The target was a PRC-barrel domain-containing protein from a Chloroflexota bacterium.

Target sequence: MVGDRMFEDETSVAWRAMPRHAPVVGADGAEIGTAETLLADDDEDIFHGIVLKRKPGGEKVEIPARRITRITTRRVVTDLGPSDAQALPAYKEK

Starting nanobody, numbered sequentially like the target: QVQLQESGGGLVQAGGSLRLSCAASGSLSSLRRTGWYRQAPGKQRELVAVIQGDDTDYADSVKGRFTISRDNAKNTVYLQMDSLRPEDTAVYYCNAISRGNLGQHYWGQGTQVTVSS

This is the structural model for those sequences.
Amino acid sequence: MVGDRMFEDETSVAWRAMPRHAPVVGADGAEIGTAETLLADDDEDIFHGIVLKRKPGGEKVEIPARRITRITTRRVVTDLGPSDAQALPAYKEK
Amino acid sequence: QVQLQESGGGLVQAGGSLRLSCAASGSLSSLRRTGWYRQAPGKQRELVAVIQGDDTDYADSVKGRFTISRDNAKNTVYLQMDSLRPEDTAVYYCNAISRGNLGQHYWGQGTQVTVSS
């Protein structure tokens, strides 16, 4: 997994401070889309995950918090491999 | 502030089983996610399994053979490894991410698993 030390020079931020439309990268460091929405319960201080807008195609899918390893001032880092990234569940509007 | 200690590695024949343990120095309730990675000689470290709450995910190569679990009373995360294959030979690392806003990462020292044919 070439990218397990990637982005060490970036500053980590709390999930509440996720940058708007942040690039989302998979385990190999390749961008898989942009972070469109936090899935969280602010009142309970619970981070559930994010809505990803895929690249290519623009489909909205969910990435659960357990696959999100870090959020920086510049991006969201996941441990998703390519097949995992393709298998993400569609986001259901609320 | 959290220390992770792996145990349970060793030599086992193909088709055999091992259970790895990862004991945490603090309460598991302070951790958002725990999991296992592995690194074979000459290869990159790769994800094996993760658990957050009751939700789990596994690498494709281990699905159906490995099971991650946790015991909060013992502050321990387990990786049950069944139907082991020579390609599972690696150093296995416990990893955790704190529940706090910054998501601090913690790593264990690793435990060797060697699967002989």

All structures and binding outcomes were computational predictions rather than measurements.

## Round 1: Q52Y/D55E

In the binder's CDR2, Q52 lay against target A65 and R66 and hydrogen-bonded to the R66 backbone, while D55 formed a salt bridge with R66. Here Q52Y/D55E sharply lowered predicted binding, and the starting design remained the template. No reliable binding arrangement emerged. Although glutamate preserved the charge, both side chains grew and may have crowded R66.

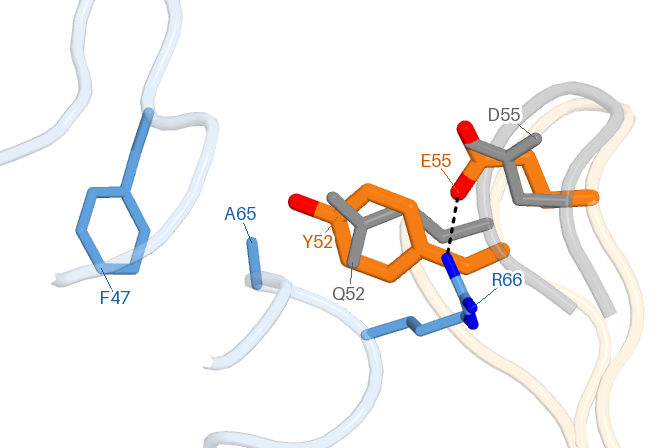
Q52Y/D55E beside target F47, A65 and R66, with old side chains in gray, new ones in orange and target residues in blue. The close-ups each come from a single predicted structure, whose polar contacts are dashed; the text goes by what most predictions agree on, which may be fewer bonds.

## Round 2: V50W/N101W

Binder V50, in CDR2, contacted target R66, and N101, in CDR3, contacted target A14. Incorporating V50W/N101W was predicted to reduce affinity greatly. The variant could not be placed with confidence, perhaps because one or both tryptophans were too bulky.

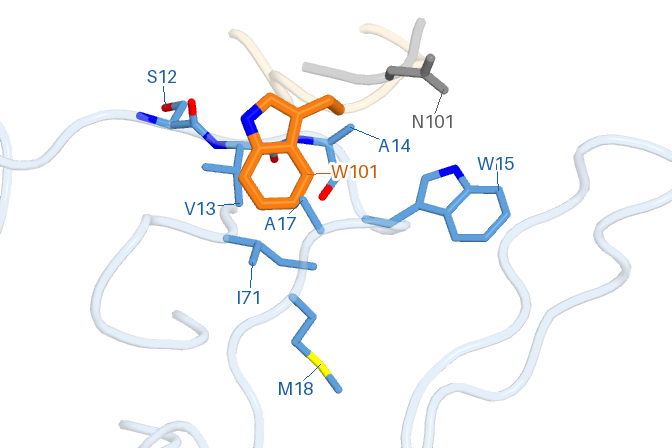
N101W superimposed on the earlier design's pose, near target S12 to W15, A17, M18 and I71.

## Round 3: Q52F/L102G

This round replaced binder Q52, the partner of target A65 and R66, together with CDR3 residue L102, which rested on target S12 and V13. Following Q52F/L102G, the modelled complex showed severely impaired binding, and its geometry was uncertain. Phenylalanine cannot make glutamine's side-chain hydrogen bond and glycine offers no side chain for packing, so either loss could have contributed.

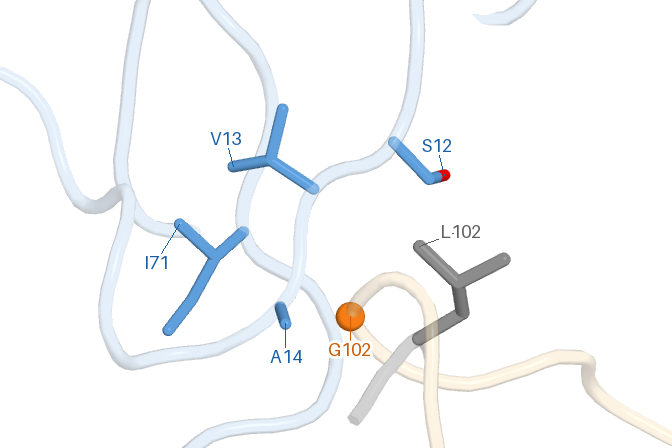
L102G near target S12, V13, A14 and I71.

## Round 4: G103L

G103, in the binder's CDR3, had no persistent contact with the target. The G103L variant was predicted to bind more strongly than the template and replaced it. The leucine nestled against target W15, I68 and T69, probably covering a largely nonpolar surface that glycine had left open. Nearby, binder N101 gained a backbone-to-backbone hydrogen bond with target W15, and L102 reached target A14. Contact with target A65 passed from binder Q52 to R32.

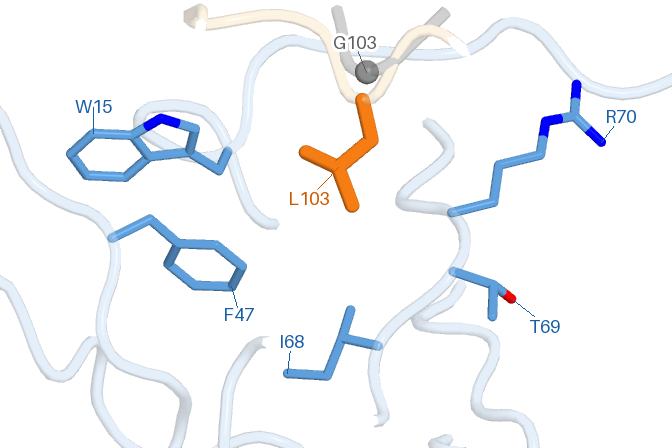
G103L among target W15, F47, I68, T69 and R70.

## Round 5: I97D

Binder I97, at the base of CDR3, leaned on T69 in a target strand. Carrying I97D, the nanobody was expected to be a much weaker binder than the template. The aspartate only grazed target I68, and binder R32 lost its hold on target F47 and A65, although some contacts formed elsewhere. Exchanging nonpolar packing for a charge with no evident partner was the likely cost.

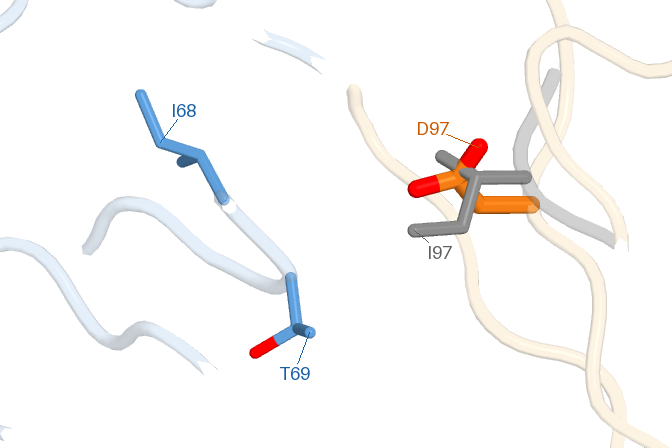
I97D beside target I68 and T69.

## Round 6: D57N/L102M

Binder D57, in CDR2, formed salt bridges with target R66 and R67, while L102 now touched target V13 and A14. Here D57N/L102M lowered predicted binding. The methionine spanned target S12, V13 and A14. The asparagine hydrogen-bonded to R66 and still touched R67, but both salt bridges were gone. Loss of the charge was a plausible cause, though the substitutions were not separated.

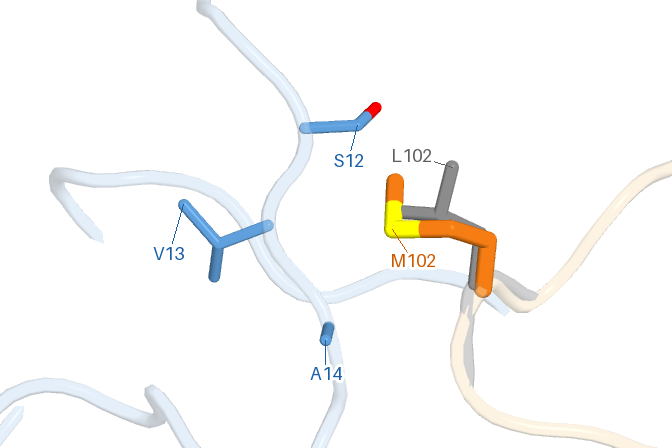
L102M beside target S12, V13 and A14.

## Round 7: G53D/L102M

L102M, at the position facing target V13 and A14, was next paired with a substitution at CDR2 residue G53, which had no lasting target contact. Incorporating G53D/L102M was predicted to boost affinity, and this variant became the template, retaining G103L. M102 again extended to target S12, whereas D53 found no regular partner. The flexible methionine may have fitted the target loop better, or the aspartate may have acted through CDR2 shape or attraction to the target's arginines. Neither could be credited alone, but the result strengthened the suspicion against D57N.

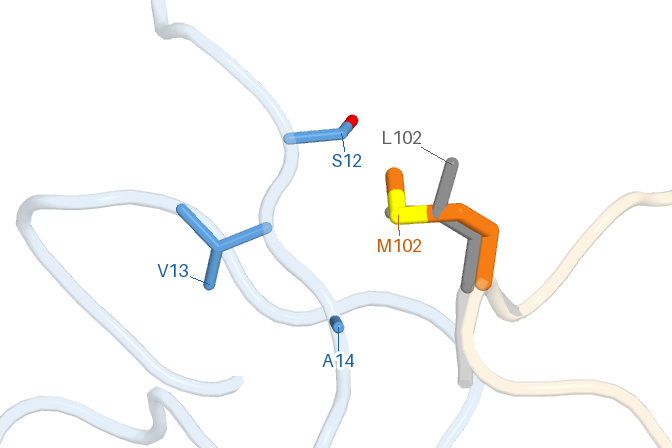
L102M alongside the target's S12, V13 and A14.

## Round 8: R32L/Y58V

Binder R32, in CDR1, lay against target F47 and A65, and Y58, in CDR2, just brushed target D84. Following R32L/Y58V, the modelled complex showed essentially unchanged binding, and the template was kept. L32 retained only A65, and V58 had no consistent contact. Binder L103 shifted from target W15 and T69 toward F47 and I71, possibly compensating. Neither original side chain appeared indispensable.

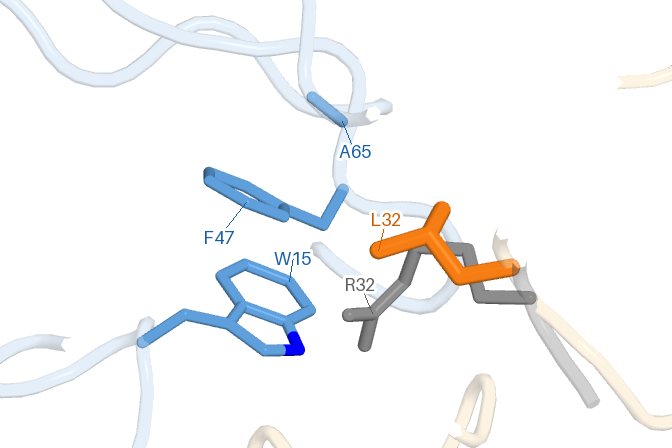
R32L near target W15, F47 and A65.

## Round 9: T56P/Y58G

In the binder's CDR2, T56 and Y58 made only glancing contact with target R66 and D84, respectively. The T56P/Y58G variant was predicted to bind more weakly than the template. Both new residues stayed peripheral, but binder D55 lost its packing against R66. Rigid proline and flexible glycine flanked D57 and may have disturbed the backbone presenting the two aspartates.

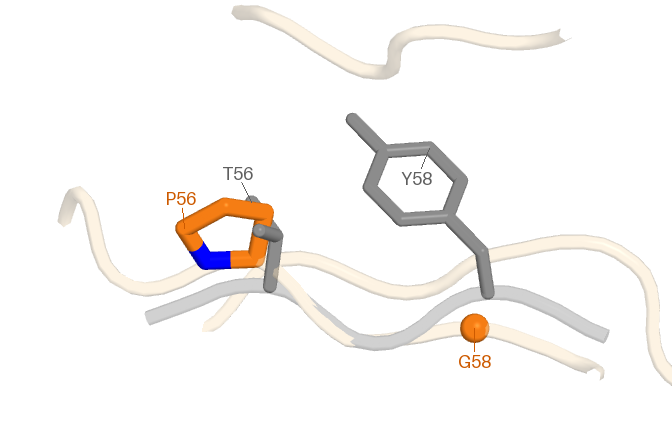
T56P/Y58G, with no target residue close enough to be drawn.

## Round 10: D55F/I97K

Binder D55 paired with target R66, and I97 rested on target T69. Carrying D55F/I97K, the nanobody was expected to bind far more weakly than the template. No dependable complex was obtained. The pair removed a salt bridge and, like I97D, put a charge at a nonpolar contact, either of which might have been damaging.

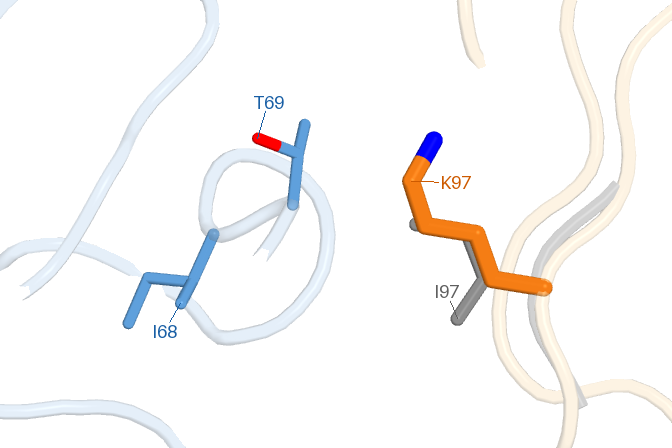
I97K overlaid on the earlier design's pose, beside target I68 and T69.

## Round 11: H105Q

Binder H105, in CDR3, touched target T69 and hydrogen-bonded to its backbone. Here H105Q kept predicted binding about steady and was not carried forward. Glutamine preserved the hydrogen bond but not the packing, and a few contacts shifted elsewhere. A polar side chain of similar reach therefore seemed sufficient.

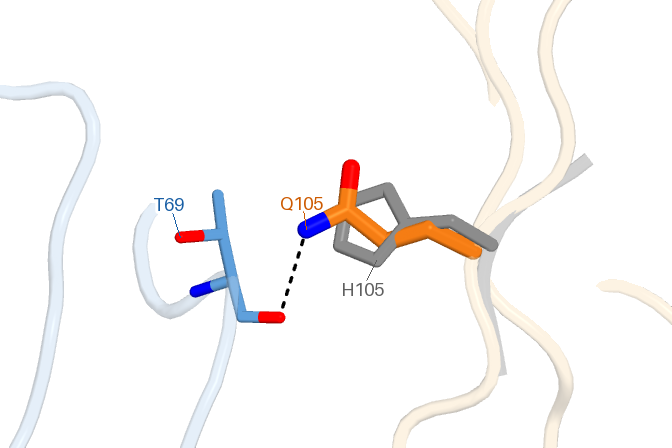
H105Q beside target T69.

## Round 12: D55L/D57S

Binder D55 and D57 both formed salt bridges with target R66, and D57 also bridged to R67. Incorporating D55L/D57S was predicted to reduce affinity substantially. L55 still lay against R66, while S57 hydrogen-bonded to R66 and touched R67. Since contact persisted without the salt bridges, charge pairing was probably what these arginines required.

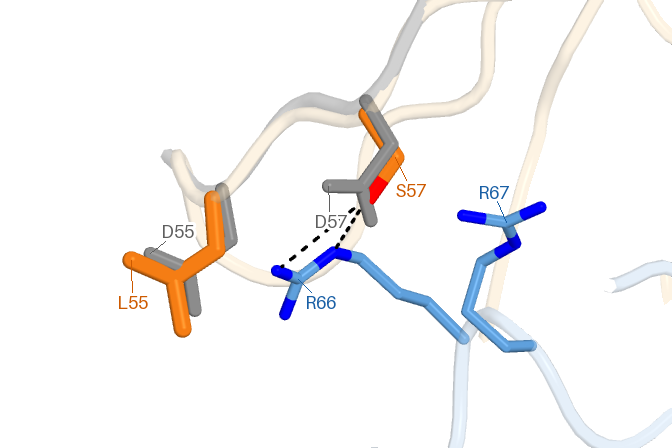
D55L/D57S facing target R66 and R67.

## Round 13: G100T

G100, in the binder's CDR3, only skimmed target W15. Following G100T, the modelled complex showed impaired binding. Threonine gained no firmer contact, and binder L103 slid from target W15, I68 and T69 toward F47 and I71. Glycine may have permitted a loop conformation that threonine disfavored, although a similar slide in round 8 had brought no net penalty.

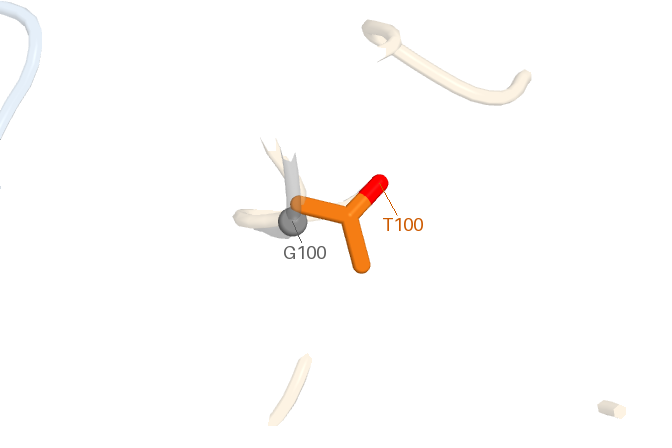
G100T, with no target residue near enough to appear.

## Round 14: D55F/D57I

This round again replaced the two binder aspartates that engaged target R66 and R67. The D55F/D57I variant was predicted to bind much more weakly than the template. Its position on the target was unresolved. As in round 12, the likely problem was leaving the arginines without these acidic partners, perhaps compounded by bulk.

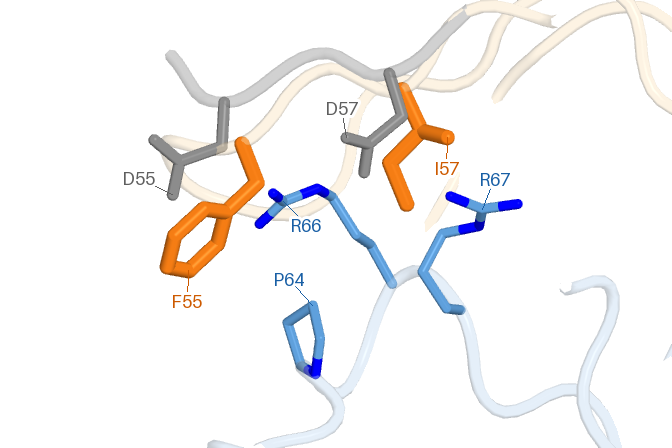
D55F/D57I superimposed on the earlier design's pose, near target P64, R66 and R67.

## Round 15: L103F/H105Y

Binder L103 sat against target W15, I68, T69 and R70, and H105 hydrogen-bonded to the T69 backbone. Carrying L103F/H105Y, the nanobody was expected to be a far weaker binder than the template. F103 lost I68 but added target F47 and I71, while Y105 touched target D4, T69 and R70 and hydrogen-bonded to the backbones of the latter two. These broader contacts did not explain the decline, though the larger rings may have strained the fit.

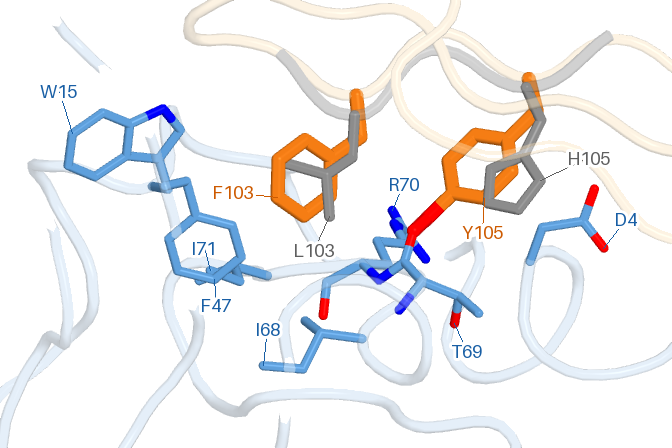
L103F/H105Y among target D4, W15, F47 and I68 to I71.

## Round 16: D57Y

Binder D57, the salt-bridge partner of target R66 and R67, was replaced on its own. Here D57Y sharply lowered predicted binding. The model found no credible arrangement. This substitution isolated the importance of position 57, and although bulk may have contributed, loss of charge was common to every replacement tried there.

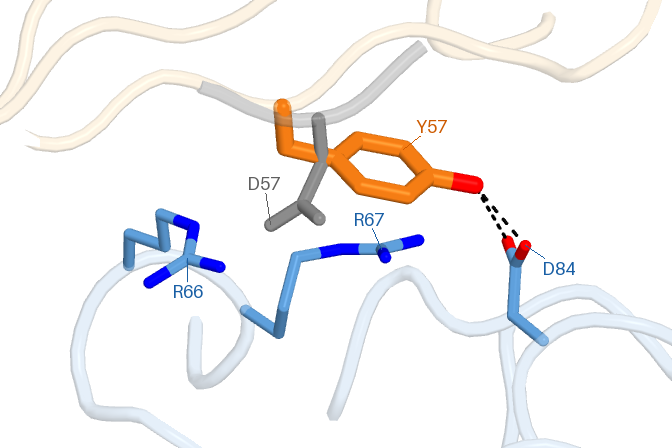
D57Y near target R66, R67 and D84.

## The resulting design and the target's preferences

The best design came from round 7 and carried G53D/L102M/G103L. It had a confidently modelled interface and was predicted to bind far more strongly than the starting nanobody.

Final sequence: QVQLQESGGGLVQAGGSLRLSCAASGSLSSLRRTGWYRQAPGKQRELVAVIQDDDTDYADSVKGRFTISRDNAKNTVYLQMDSLRPEDTAVYYCNAISRGNMLQHYWGQGTQVTVSS

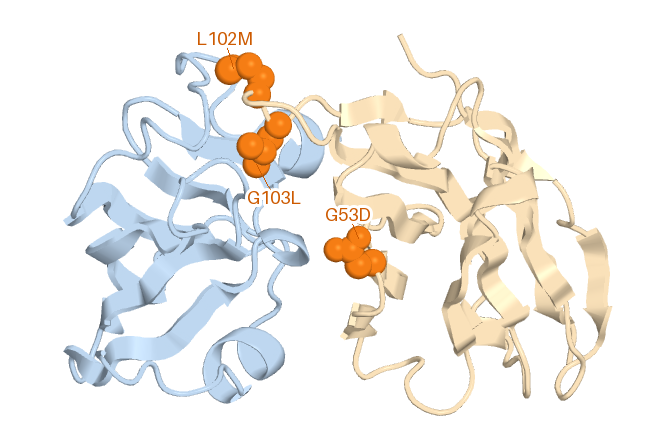
The final complex, with the target in pale blue, the binder in pale orange and the side chains that differ from the start as orange spheres.

The predictions favored a binder that met the target's helical R66 and R67 with short acidic side chains at 55 and 57, supported by a hydrogen bond from Q52. The evidence was firmest for D57, since positions 52 and 55 changed only in combinations. Binder R33, which engaged the target's R66 backbone and D79, was never varied.

In CDR3, the predictions favored aliphatic packing: leucine at 103 against target W15 and I68 to R70, and isoleucine at 97 against T69. Methionine at 102, along target S12 to A14, was beneficial in combination with D53. Glycine was preferred to threonine at 100, and either histidine or glutamine served at 105 to bond with the T69 backbone.

The changes to avoid, on these predictions, were neutralizing the CDR2 aspartates, placing a charge at 97, and combining proline and glycine around D57. Every variant that introduced an aromatic ring at the interface also fared much worse in the model, even when its contacts broadened.